The target is peptidoglycan-associated lipoprotein from Betaproteobacteria: MSTTSRFAIIAALAVLAGCHQAAKTPENAGMAPTPSSETVATVTADDLDNPNSPLAKRSVYFDFDNYSVKPEYQSLLQAHADYLRSHPARHVLIQGNTDERGTSEYNLALGERRSQAVMSALETLGVPATQLEAVSLGKEKPVALGHDEDAWAQNRRADLVYR

The starting binder is a nanobody: QVQLQESGGGLVQAGESLRLSCAASGGTSSIKTIGWFRQAPGKEREFVASIILVVDVRYAMDFVKGRFTISRDNSKNTLYLQMNSLKPEDTAVYYCAADVRYRSIGSPDGQDYWGQGTQVTVSS

Predicted starting complex, target first:
Amino acid sequence: MSTTSRFAIIAALAVLAGCHQAAKTPENAGMAPTPSSETVATVTADDLDNPNSPLAKRSVYFDFDNYSVKPEYQSLLQAHADYLRSHPARHVLIQGNTDERGTSEYNLALGERRSQAVMSALETLGVPATQLEAVSLGKEKPVALGHDEDAWAQNRRADLVYR
Amino acid sequence: QVQLQESGGGLVQAGESLRLSCAASGGTSSIKTIGWFRQAPGKEREFVASIILVVDVRYAMDFVKGRFTISRDNSKNTLYLQMNSLKPEDTAVYYCAADVRYRSIGSPDGQDYWGQGTQVTVSS
Repeated sequence: MSTTSRFAIIAALAVLAGCHQAAKTPENAGMAPTPSSETVATVTADDLDNPNSPLAKRSVYFDFDNYSVKPEYQSLLQAHADYLRSHPARHVLIQGNTDERGTSEYNLALGERRSQAVMSALETLGVPATQLEAVSLGKEKPVALGHDEDAWAQNRRADLVYR
Repeated sequence: QVQLQESGGGLVQAGESLRLSCAASGGTSSIKTIGWFRQAPGKEREFVASIILVVDVRYAMDFVKGRFTISRDNSKNTLYLQMNSLKPEDTAVYYCAADVRYRSIGSPDGQDYWGQGTQVTVSS
């Protein structure tokens, strides 16, 4: 009884593998079998290092004194969420940052709200909390050092740091 | 599991220095942040400074910047607070605290482990 059931399941697998042929695969079966197309597809499927992937963008920016994730980042966060769900061993540290204005105490709290807002957005998109951590860096790690809106806008951010 | 023990407190005069130590033991690899809080008589416990270990970032409140320096010695699992130019307003019990979840670095409620505290008294 159980042997017969297992045999049937194995036979189904054998049918799949009977494509030694098909198992050879499939990217082989690329309908556009040009290597260039297949290379791009392979890179976009699994590669945090692809500069043309949505995953190459690792930051969410905020308005002054604000921690709301703007609608324009929804597709970016969806791309990262899809990647994280398909790669359960990957972890992200979300680092919340502020510009220089205000006290260190105030900016510690604001950075915390920014990183938590991004973490919540990823959780809503189905990322397990075990893959995510959120931390505030306040104003202590600026990426731009000027004292003008150009610098401040770059520092009002939450960064996704893969580990 | 994690145990924190402070030392180095005492009575000093205004303008003098003290160095506080916090020895950490038991499960210390789980610590995400480690830092100092203080509680003056009749006041709530307030954040002083912390180290965010994964990125090695030191974060300190404005009222102590330039006077207090937080540091650590990983080989000894020891956190330090060097307190210079002490003022009577710095009189408090100083607590070492550790957080294993990054919940709220500057909040007492965000800390998972506390030491027993060490008294610092600054006379004028």

The site spans a target helix bearing Ser104, Glu105, Leu108 and Glu112, strands bearing Leu93, Glu133 and Val135, and a loop that includes Leu137 through Lys141. It mixes hydrophobic surface with acidic side chains, and binder Lys32 and Lys65 form salt bridges with target Glu133 and Glu140, respectively. Numbering is sequential along each chain and follows no antibody scheme.

All structures and binding effects described here are computed, and none has been measured. Each step mutates the parent sequence, meaning the best design up to that point, and is judged against it.

The first step is Tyr102His in CDR3, where the tyrosine rests against target Leu93, Glu133 and Val135. The mutation is predicted to be deleterious. No reliable binding pose emerges, perhaps because the smaller, more polar imidazole covers this partly hydrophobic patch poorly.

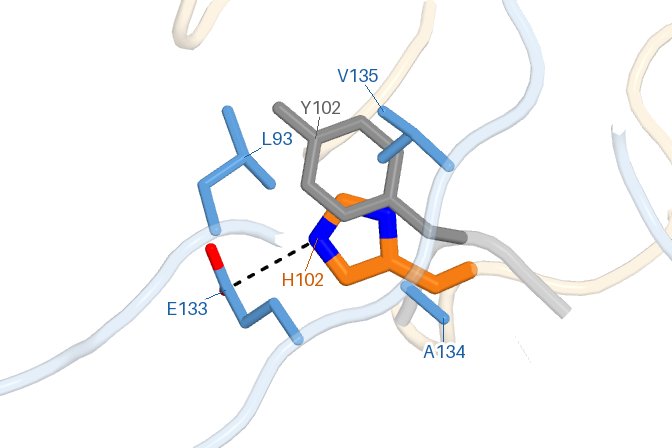
Tyr102His, with the old side chain in gray, the new one in orange, and target Leu93, Glu133, Ala134 and Val135 in blue. Each close-up shows one of several predicted models, with close polar atoms joined by dashes; the text counts only contacts that most of the models share.

Ser104Gly removes the hydroxyl from a CDR3 residue that hydrogen-bonds to target Glu112. The predicted effect is deleterious, and the binder's placement becomes uncertain. In this sequence context, losing the hydroxyl or loosening the backbone may unsettle the loop.

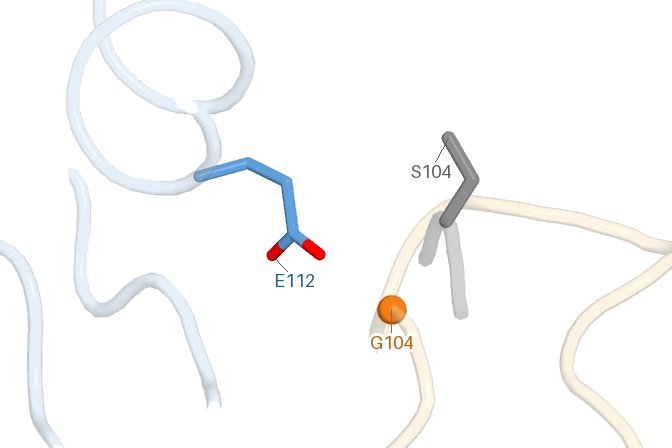
Binder mutation Ser104Gly beside target Glu112.

In CDR2, Val55Gln alters a residue that grazes target Leu93, Gln95 and Leu137. This too is predicted to be deleterious. The complex is poorly defined, but a longer, polar amide plausibly suits the two leucines less well than valine does.

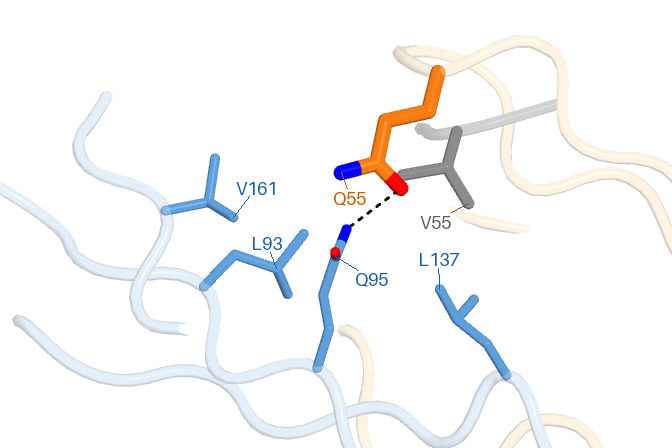
Val55Gln among target Leu93, Gln95, Leu137 and Val161.

Tyr102Phe keeps the binder ring that meets target Leu93, Glu133 and Val135 and deletes its hydroxyl. The change is predicted to be deleterious and yields no dependable pose. Together with the histidine result, this suggests that both ring size and the hydroxyl matter, although no hydrogen bond to the target is evident for the tyrosine.

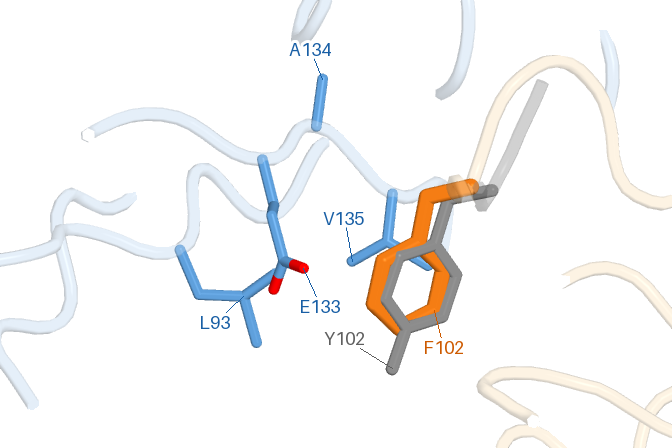
Tyr102Phe with target Leu93, Glu133, Ala134 and Val135.

Arg103Thr shortens a CDR3 side chain in glancing contact with target Glu112 and Gln116. A deleterious effect is predicted, with no clear binding mode. Arginine may offer a useful positive charge near the glutamate even without close packing.

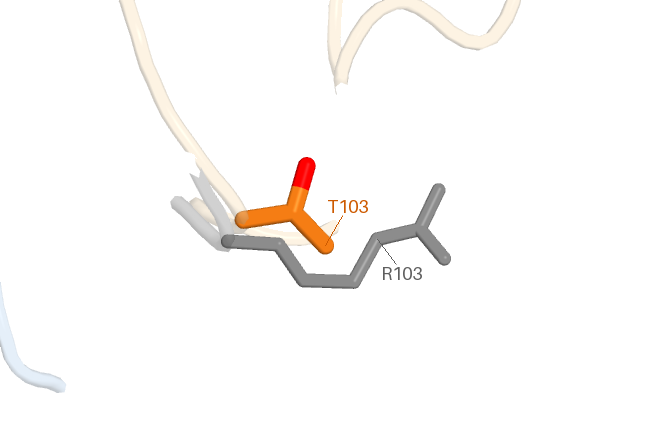
Arg103Thr, with no target residue near enough to draw.

Pro108Ile replaces a CDR3 residue that has no consistent contact with the target. It is predicted to be deleterious, leaving the starting design as the parent sequence. The pose is uncertain and contacts offer no explanation, though the loop may accommodate a bulky, branched residue poorly.

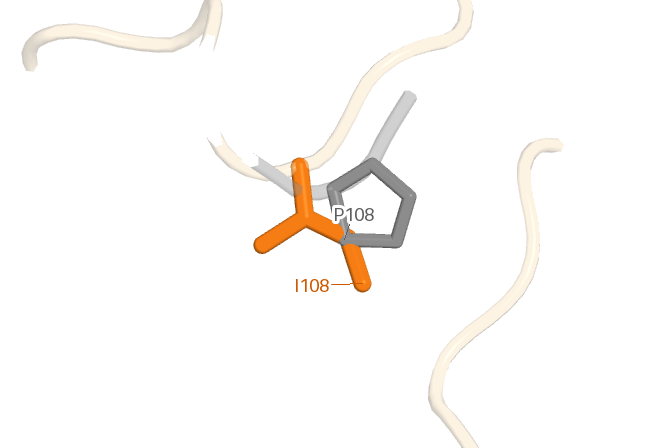
Pro108Ile, with no target residue in drawing range.

Tyr59Val removes a CDR2 tyrosine that hydrogen-bonds to the backbone of target Ser104 and Leu108 and lies against both, as well as Leu137, Gly138 and Glu140. The mutation is predicted to be beneficial and enters the parent sequence. Valine keeps close contact only with target Leu108, so the contacts alone do not explain the gain. A compact side chain may let the surrounding interface settle more comfortably.

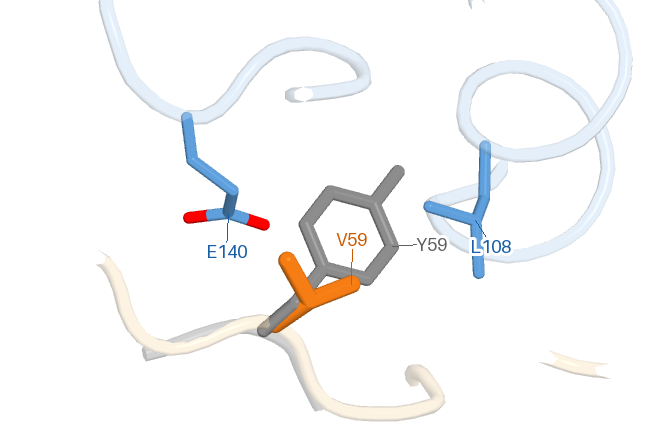
Tyr59Val near target Leu108 and Glu140, with the earlier binder superimposed on the variant's pose.

Ile105Val trims a methyl group from a CDR3 residue that leans on target Val135. The predicted result is deleterious. Valine only brushes target Val135 and Ser136, and binder Asp62 loses its contact with target Thr103, suggesting looser packing in this background.

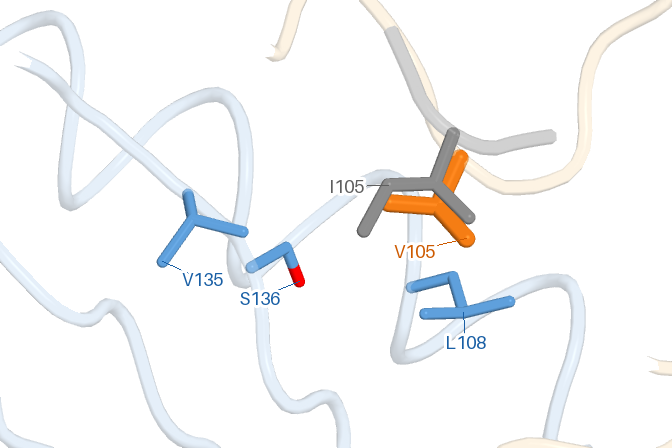
Ile105Val with target Leu108, Val135 and Ser136.

Arg103Tyr puts an aromatic ring where the binder's arginine skims target Glu112 and Gln116. It is predicted to be strongly deleterious, and the binder cannot be placed reliably. Both replacements tried here remove the positive charge, and the rigid ring may add a steric cost.

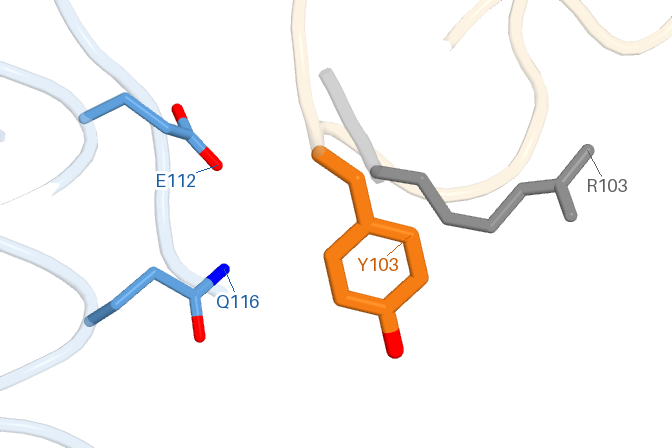
Arg103Tyr near target Glu112 and Gln116.

Gly106Ser adds a small side chain at a CDR3 position that only just reaches target Leu108. This step is predicted to be beneficial, and the serine is carried forward. It packs against target Leu108, while neighboring binder Ile105 gains both a contact with that leucine and a backbone hydrogen bond to target Glu112. The serine appears to help seat the loop along the helix.

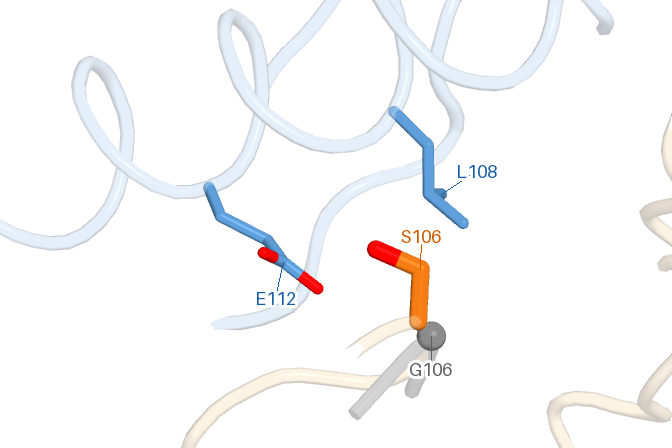
Gly106Ser beside target Leu108 and Glu112.

Arg58Ser + Tyr102Phe + Ser106Arg changes a light contact with target Glu140, the ring on target Leu93, Glu133 and Val135, and the serine on target Leu108, respectively. The combination is predicted to be strongly deleterious and gives no trustworthy pose. Tyr102Phe is suspect from its earlier result alone, and arginine could crowd the helix, but the contributions cannot be separated.

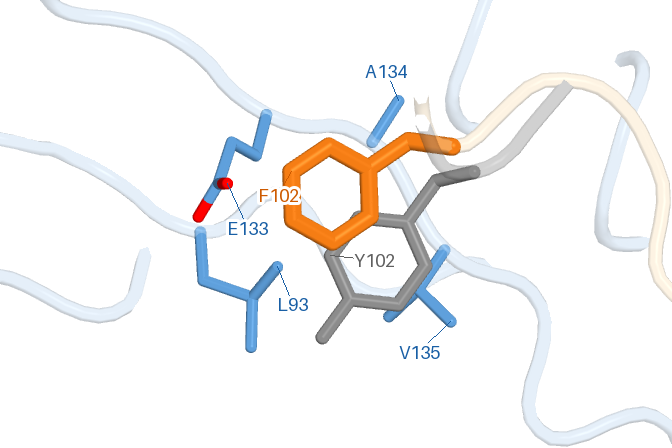
Tyr102Phe with target Leu93, Glu133, Ala134 and Val135, the variant overlaid on the earlier design's pose.

Asp99Gly + Ser104Gly + Ile105Val falls entirely within CDR3. Binder Asp99 has no steady partner on the target, while binder Ser104 and the backbone of Ile105 hydrogen-bond to target Glu112, and the isoleucine also meets target Leu108. Together the mutations are predicted to be strongly beneficial, and all three join the parent sequence.

Binder Gly104 and Val105 both hydrogen-bond to target Glu112 through their backbones, and the valine keeps the leucine contact. Binder Val55, Val57 and Val59 gain packing against target Leu137, Glu140 and Ser104, respectively, while binder Phe47 and Ile52 ease away from target Leu108 and Val135. Ser104Gly and Ile105Val are each deleterious alone in earlier backgrounds, so context evidently matters. A less bulky, more flexible CDR3 may let the whole binder reseat, but no single mutation can take the credit.

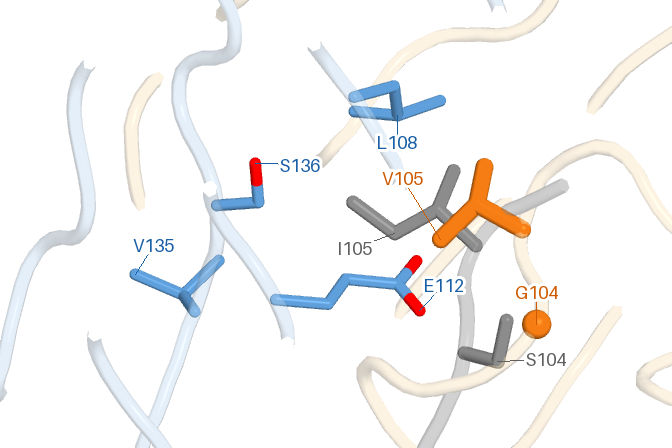
Ile105Val and Ser104Gly with target Leu108, Glu112, Val135 and Ser136.

Next comes Ile52Tyr + Val57Leu + Tyr102Phe. Binder Ile52 lightly touches target Leu108, Val135 and Ser136; Val57 sits against target Leu137, Glu140 and Lys141; and Tyr102 covers target Glu133 and Val135. The predicted effect is strongly deleterious, with no well-defined complex. Added bulk in CDR2 may obstruct the fit, although the loss of the Tyr102 hydroxyl could also be responsible.

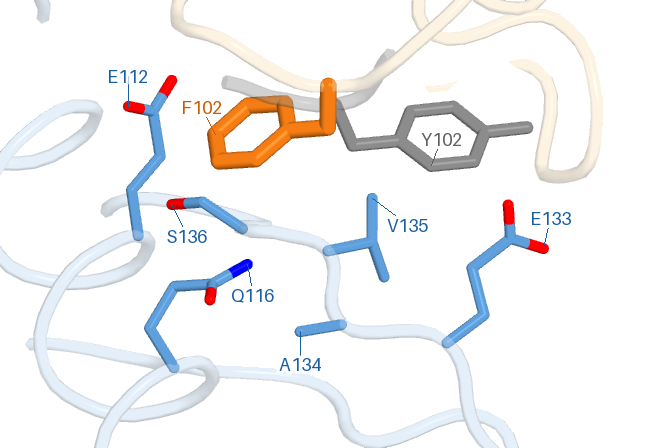
Tyr102Phe with target Glu112, Gln116, Glu133, Ala134, Val135 and Ser136, the variant overlaid on the earlier design's pose.

Pro108Ala revisits the binder proline, which still lacks a steady target contact. The mutation is predicted to be neutral, and the parent sequence keeps proline. Alanine likewise stays clear of the target. Its small size may be easier to accommodate than isoleucine's, though the backgrounds differ.

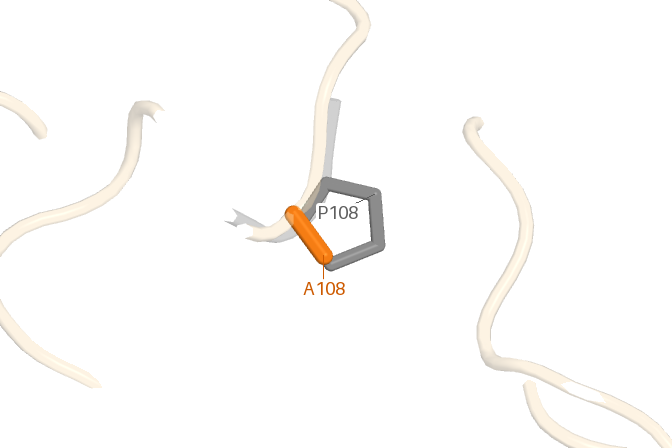
Pro108Ala, with no target residue close enough to show.

Val59Tyr + Val105Leu + Ser106Gly alters three residues facing the helix. Binder Val59 contacts target Ser104, Leu108 and Glu140; Val105 meets target Leu108 and hydrogen-bonds to Glu112; and Ser106 now rests on target Glu105. This set is predicted to be strongly deleterious. Tyrosine recovers its original hydrogen bonds and broad packing, but leucine keeps the target Leu108 contact without the bond to Glu112, and glycine merely grazes Leu108. Reversing two beneficial mutations and losing that bond probably all contribute, in unknown shares.

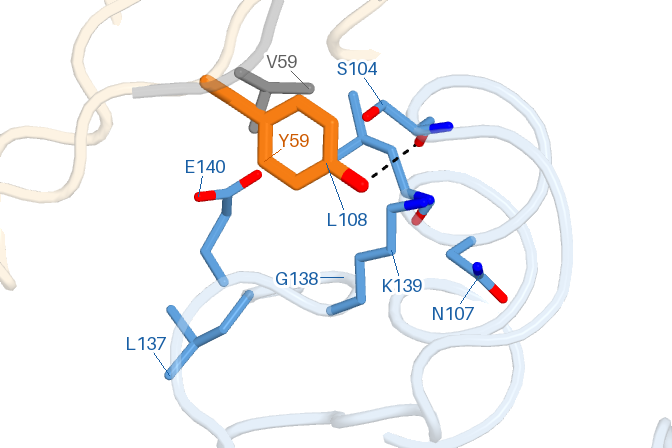
Val59Tyr with target Ser104, Asn107, Leu108, Leu137, Gly138, Lys139 and Glu140.

The best design overall carries Tyr59Val + Asp99Gly + Ser104Gly + Ile105Val + Gly106Ser, has a confidently modeled interface, and is predicted to bind far better than the start: QVQLQESGGGLVQAGESLRLSCAASGGTSSIKTIGWFRQAPGKEREFVASIILVVDVRVAMDFVKGRFTISRDNSKNTLYLQMNSLKPEDTAVYYCAAGVRYRGVSSPDGQDYWGQGTQVTVSS

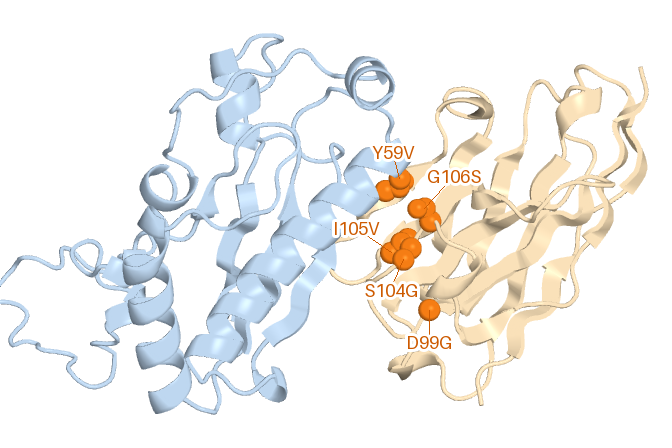
The final complex, with the target in pale blue, the binder in pale orange and the side chains that differ from the start as orange spheres.

Against this target, the predictions favor compact hydrophobic side chains in CDR2, where valines at 54, 55, 57 and 59 cover target Leu93, Val135, Leu137 and Leu108. In CDR3 they favor tyrosine at 102 over the strands, arginine at 103, and small residues at 104 to 106 that pack along the helix and present backbone to target Glu112. Binder Gly104 and Val105 are supported only together and alongside Gly99. The salt bridges from binder Lys32 and Lys65 persist, as do hydrogen bonds from binder Asp62 and Lys65 to target Ser104, though no step tests them.

The predictions disfavor histidine or phenylalanine at binder position 102, uncharged replacements at 103, glutamine at 55, isoleucine at 108 and a large aromatic at 59, however extensive its contacts. Extra bulk at 52, 57, 105 or 106 also looks unfavorable, but that evidence comes only from combined mutations.